Designing a nanobody against a Geminicoccus response regulator

This site on a response regulator from Geminicoccus mixes greasy and aromatic side chains with acidic ones. A binder has to cover the nonpolar surface while leaving charges and backbone polar groups either in water or with a suitable partner.

Target sequence: MRTTGRSTWLEGARVFIADDEVLIAFDLEATFQSVGAQVVGPWFTLPEALASAQRDHIDVAVLDFRLGTETTEPVAHLLMKRQIPFLFYSGQRLPELLSCRGHVLVEKPAMNDCLVQAVARLMPSP

Starting nanobody: QVQLQESGGGLEQPGGSLRLSCATSGVISGIRAMGWYRQAPGKQRELVATFLSDGRKEYADFVEGRFTISRDNAKNTVYLQMNGLRPEDTAVYYCHAAVRRPGRPYSEHYWGQGTQVTVSS

Backbone model:
């Protein structure tokens, strides 16, 4: 039942956010809340993100590639194991060796509508 | 519940300085970020500076090195030292806290009542 203007696909969805750039993280939070999603996080450190990725209910995730000096690859692996879809939202060019296979990369900065649509496309079809 | 009380606003001349304070009371455990937003008339509220629980600080680009956020852990107080004030800095400045409670996967956001900063020409 998804159409143009995919924002309604995220109504009630639990969107996990890990990004240690606070301005961006809170802007992402507000963006997804504005389309009816519930935000899990945002998480600013790898230990927090890992704890949440292990045990919280998550429908879709948005990951910065780095949290401080560490990467979110361990978070991505946990989400893959739980079959939770995710994308990377990063201003860094990802080395081929560090890329998680088969996952979407959205480069910063992106328009909020573009990011919402990219996340919505990750959700299972109703 | 977290309660935030700002102080230190006022009228200043361009190039002048002000120091804003934000006192925290209530249940202060779980504060993940604490800082300052501002809202000028007719504009959206925007982040100015924030202090993360791990000690990192972030500033909006428009700050351009003029403001410094700091925290006194003993007093549970966050400060914004504002130097090099410009007329464009005129706004209501709000203290903000993002809190995560144990067992909850989301942040709760708390706001102060705001303190007016006015920079005249």

All structures and binding outcomes here come from computation, and none has been measured. Residues are numbered sequentially along each chain, without an antibody numbering scheme. Each mutant is built from the best design so far, called the working design, and compared with it.

Mutant 1. For binding to the target, is R100->E an upgrade or a downgrade? Prediction: a downgrade. The mutation reverses a charge in the binder's CDR3 loop. Neither version can be placed reliably on the target, so no contact explains the result, and R100 stays.

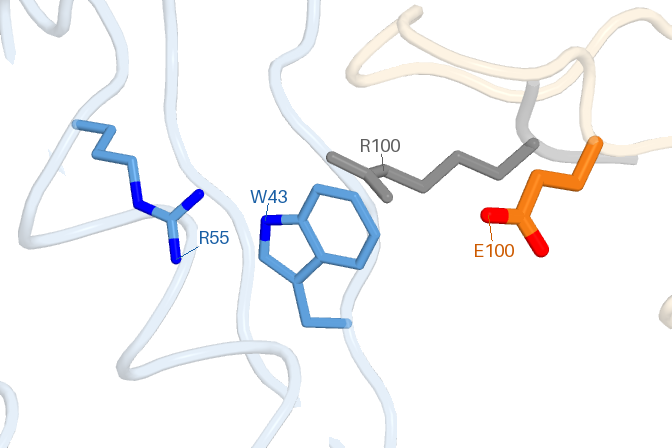
R100->E near target W43 and R55, with the old side chain gray, the new one orange and target residues blue. Here and below, any dashes link polar atoms that lie close in one sampled model; the description keeps to bonds found in a majority of the models.

Mutant 2. Would you keep R56->T or drop it? Prediction: drop it; binding suffers. A long, positive side chain in CDR2 becomes short and neutral. The binder's placement remains uncertain, leaving the structural cause unknown.

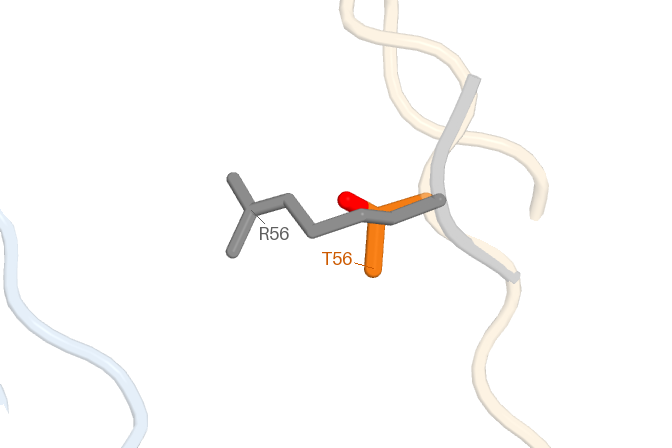
R56->T, with the old binder laid onto the new pose and no target residue near enough to draw.

Mutant 3. Does E58->Q bind more tightly or more loosely than the working design? Prediction: far more tightly. The binder now has a credible position on the target. Its Q58, in CDR2, hydrogen-bonds to the backbone of target D20 and V22 and rests against E21 and V22. Swapping a carboxylate for a similarly sized amide probably eases repulsion from this acidic stretch while supplying a hydrogen-bond donor. Q58 is carried forward.

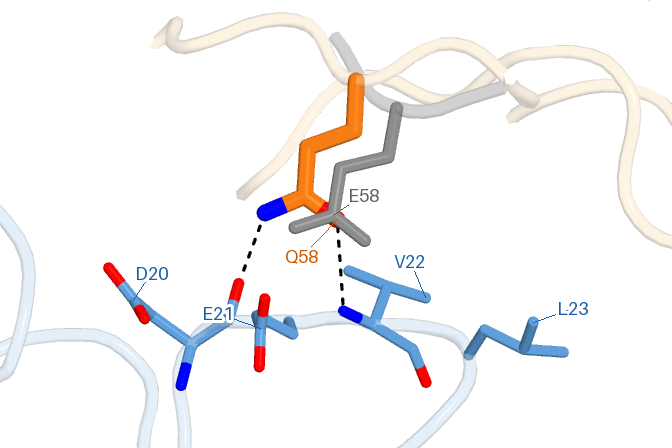
E58->Q with target D20, E21, V22 and L23.

Mutant 4. Is P105->S bad news for binding? Prediction: no, good news; binding rises. In CDR3, proline lies against target R14. Serine hydrogen-bonds to R14 and adds a backbone-to-backbone hydrogen bond with target G41. Unlike proline, it has a hydroxyl, a backbone NH and freedom to turn, any of which may help the loop settle. S105 joins the working design.

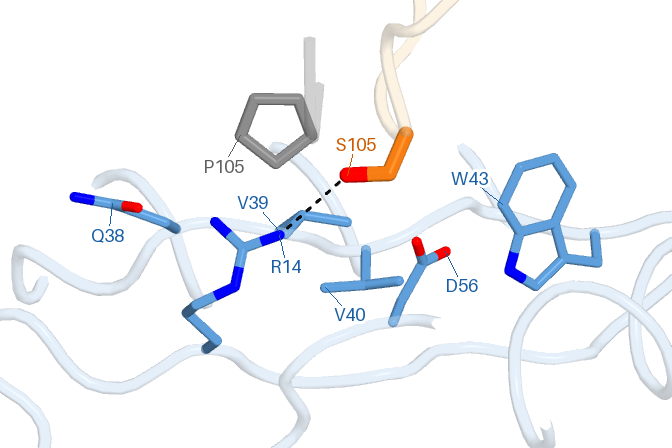
P105->S with target R14, Q38, V39, V40, W43 and D56.

Mutant 5. Is A98->V an upgrade or a downgrade? Prediction: a downgrade. Both side chains meet target F26 from CDR3. Elsewhere, binder R100 gains a salt bridge with target E48, and binder S107 a hydrogen bond to the target G41 backbone. These gains do not explain the decline, though branched valine may be too bulky here. A98 stays.

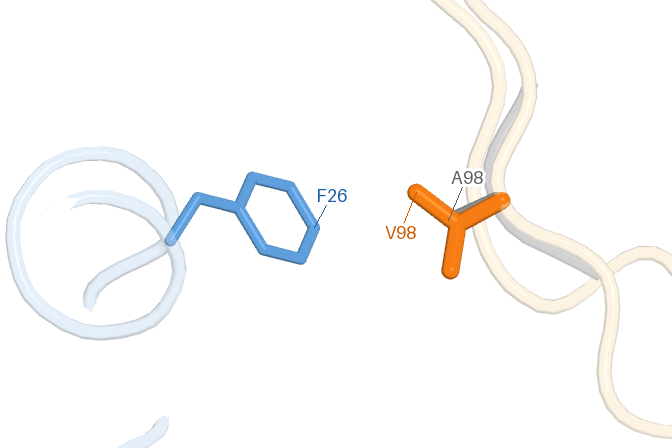
A98->V beside target F26.

Mutant 6. Would you keep T50->I or drop it? Prediction: drop it; binding weakens. This CDR2 position sits against target V22 before and after, so the contacts offer no clear cause. A larger, greasier side chain is not automatically a better partner for a nonpolar neighbour.

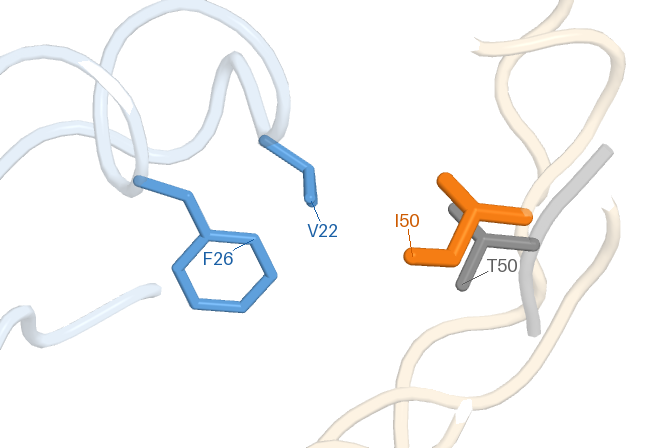
T50->I with target V22 and F26.

Mutant 7. Does R56->N hold the target more tightly or more loosely? Prediction: far more loosely. Binder R56 lies along target D20, forms a salt bridge with it and hydrogen-bonds to the target F44 backbone. Asparagine makes no lasting contact, probably because it lacks arginine's reach and charge. The earlier threonine lacks both too. R56 stays.

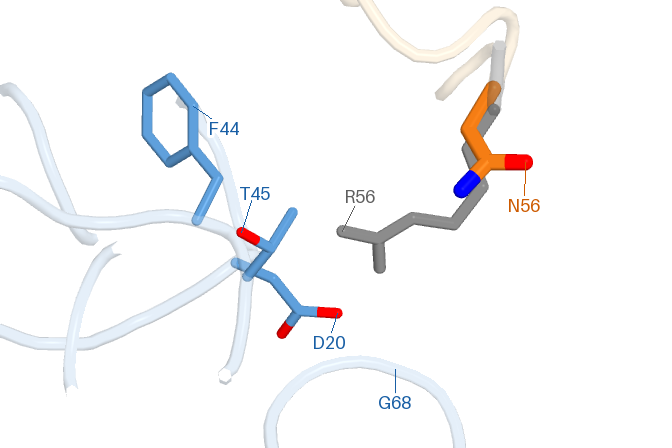
R56->N with target D20, F44, T45 and G68.

Mutant 8. Is R100->W bad news for binding? Prediction: yes, binding suffers. Arginine and tryptophan both lean on target W43, so that contact does not account for the difference. Since glutamate also fares worse here, a flexible, positive side chain may suit this partly acidic surface. The working design retains R100.

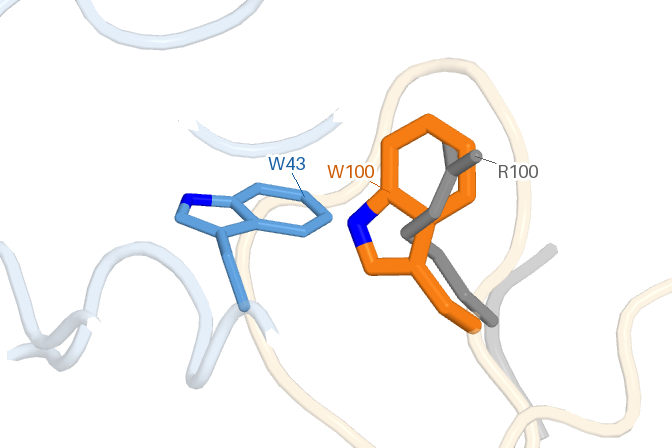
R100->W beside target W43.

Mutant 9. Is D54->T an upgrade or a downgrade for binding? Prediction: a downgrade. In CDR2, aspartate rests against target T45, which threonine only grazes. Nearby, binder R56 loses its packing against target D20 and its hydrogen bond to the F44 backbone. Threonine branches close to the backbone and may distort the loop that presents R56. D54 stays.

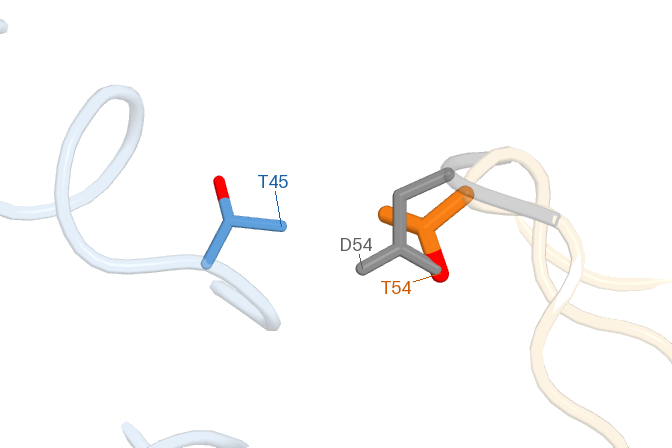
D54->T beside target T45.

Mutant 10. Would you keep L52->M or drop it? Prediction: drop it; binding falls. Either side chain spans target V22 and F44 from CDR2. The unchanged contacts leave the cause open, although flexible methionine may cost more to hold in place than leucine.

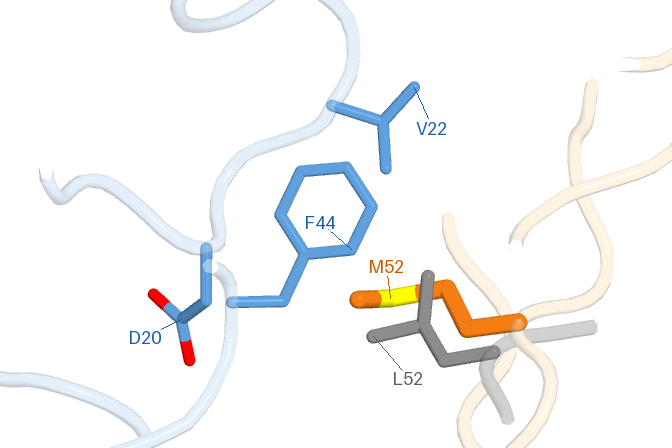
L52->M with target D20, V22 and F44.

Mutant 11. Does S107->L bind more tightly or more loosely than the working design? Prediction: more tightly. Serine in CDR3 only brushes target E29, G41 and P42, whereas leucine nestles against F26 and P42. Binder S105 also gains contact with target W43 and gives up its hydrogen bond to R14. Burying more nonpolar surface plausibly outweighs that loss. L107 is carried forward.

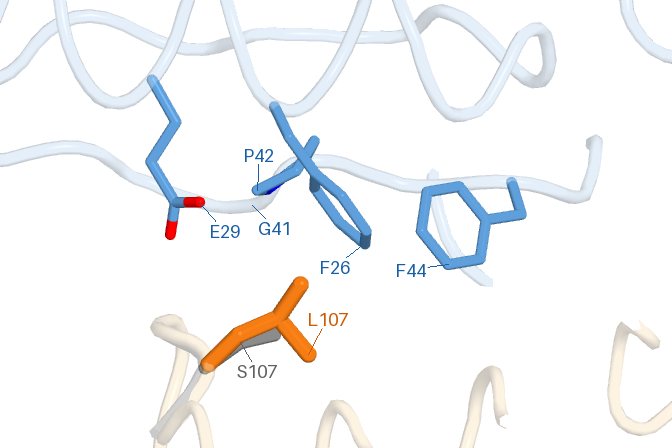
S107->L with target F26, E29, G41, P42 and F44.

Mutant 12. Is L107->Y bad news for binding? Prediction: yes, binding weakens. Tyrosine keeps the contacts with target F26 and P42, adds G41 and F44, and hydrogen-bonds to the P42 backbone. Binder R100 gains a salt bridge with target E48, and binder S105 a hydrogen bond to target D56. However, binder R32 in CDR1 loses its contact with target F44. The larger ring may displace useful packing, so L107 stays.

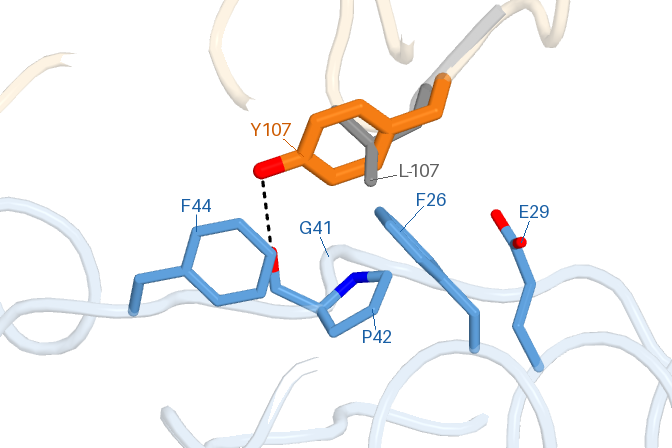
L107->Y with target F26, E29, G41, P42 and F44.

Mutant 13. Is H109->V an upgrade or a downgrade? Prediction: a large downgrade. This CDR3 histidine presses against target F26 and E29 and hydrogen-bonds to E29, while valine merely skims F26. Binder L107 picks up target F44, but binder S105 loses target V40. Losing a ring that both packs and hydrogen-bonds is the likely cost. H109 stays.

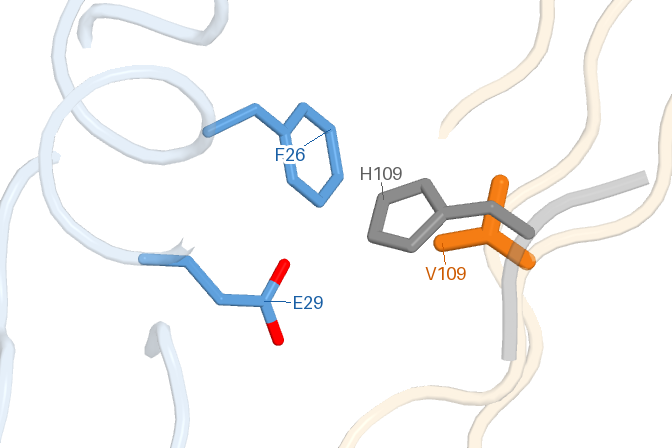
H109->V with target F26 and E29.

Mutant 14. Would you keep H109->T or drop it? Prediction: drop it; binding suffers greatly. Threonine sustains none of histidine's contacts with target F26 and E29. Binder S105 again loses target V40, while binder R100 gains a salt bridge with target E48. A hydroxyl does not rescue a valine-sized side chain, suggesting that histidine's reach and shape matter.

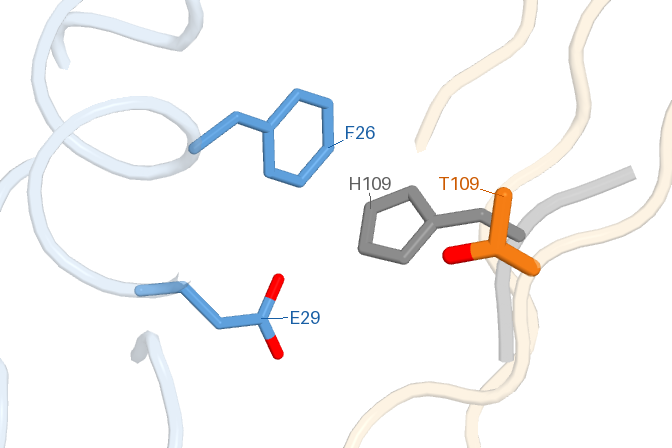
H109->T with target F26 and E29.

Mutant 15. Does D54->N bind more tightly or more loosely? Prediction: neither; it binds about as well. In the current working design, aspartate only lightly touches target T45, as does asparagine. Binder R56 loses its hydrogen bond to the target F44 backbone but, unlike with D54->T, stays packed against D20. Shape may therefore matter more than charge at position 54. The mutation is not carried forward.

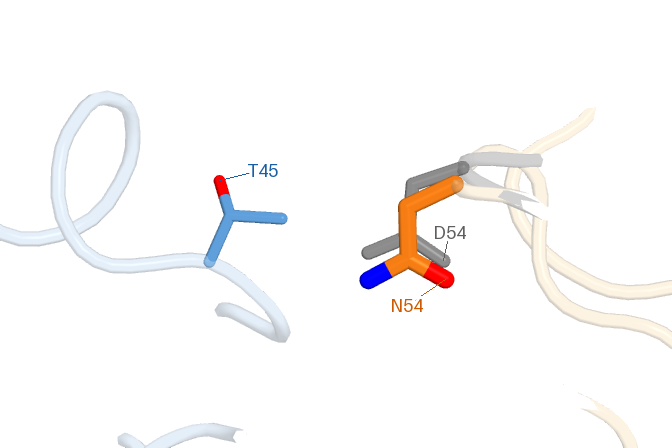
D54->N beside target T45.

The best design overall is E58->Q + P105->S + S107->L. It has a confidently modelled interface and is predicted to bind far better than the start.

Final sequence: QVQLQESGGGLEQPGGSLRLSCATSGVISGIRAMGWYRQAPGKQRELVATFLSDGRKQYADFVEGRFTISRDNAKNTVYLQMNGLRPEDTAVYYCHAAVRRPGRSYLEHYWGQGTQVTVSS

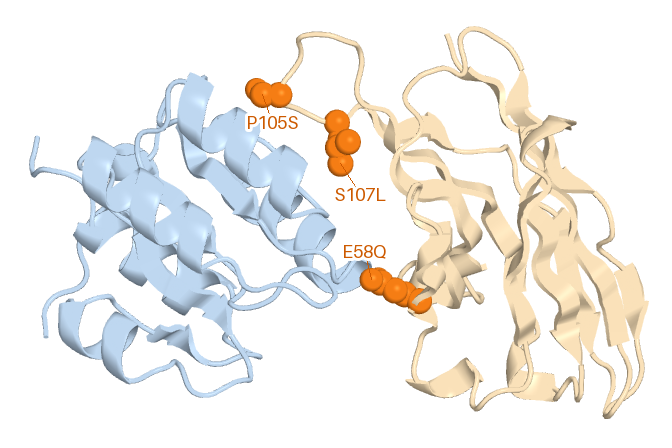
The final complex, with the target pale blue, the binder pale orange and side chains that differ from the start as orange spheres.

What does this target want from a binder? Around target D20 and E21, the predictions favor a neutral amide at binder position 58 for backbone hydrogen bonds, and a long, positive arginine at 56 to pair with D20. Binder T50 and L52 cover target V22, with L52 also reaching F44. Framework L47 meets target L23, and binder R32 meets target F44 and E48, though neither position is varied here.

In CDR3, the predictions favor small alanine at 98, leucine at 107 and histidine at 109 around target F26, with the histidine also bonding to target E29. Serine suits binder position 105, which pairs with the target G41 backbone. Arginine suits binder position 100, where it rests on target W43 and bonds to the backbone of G41 and P42.

The predictions argue most strongly against an acid at binder position 58 and short side chains at 56 or 109. They also disfavor glutamate or tryptophan at 100, threonine at 54, methionine at 52, and growth beyond the favored residues at 50, 98 and 107, even when that brings extra contacts.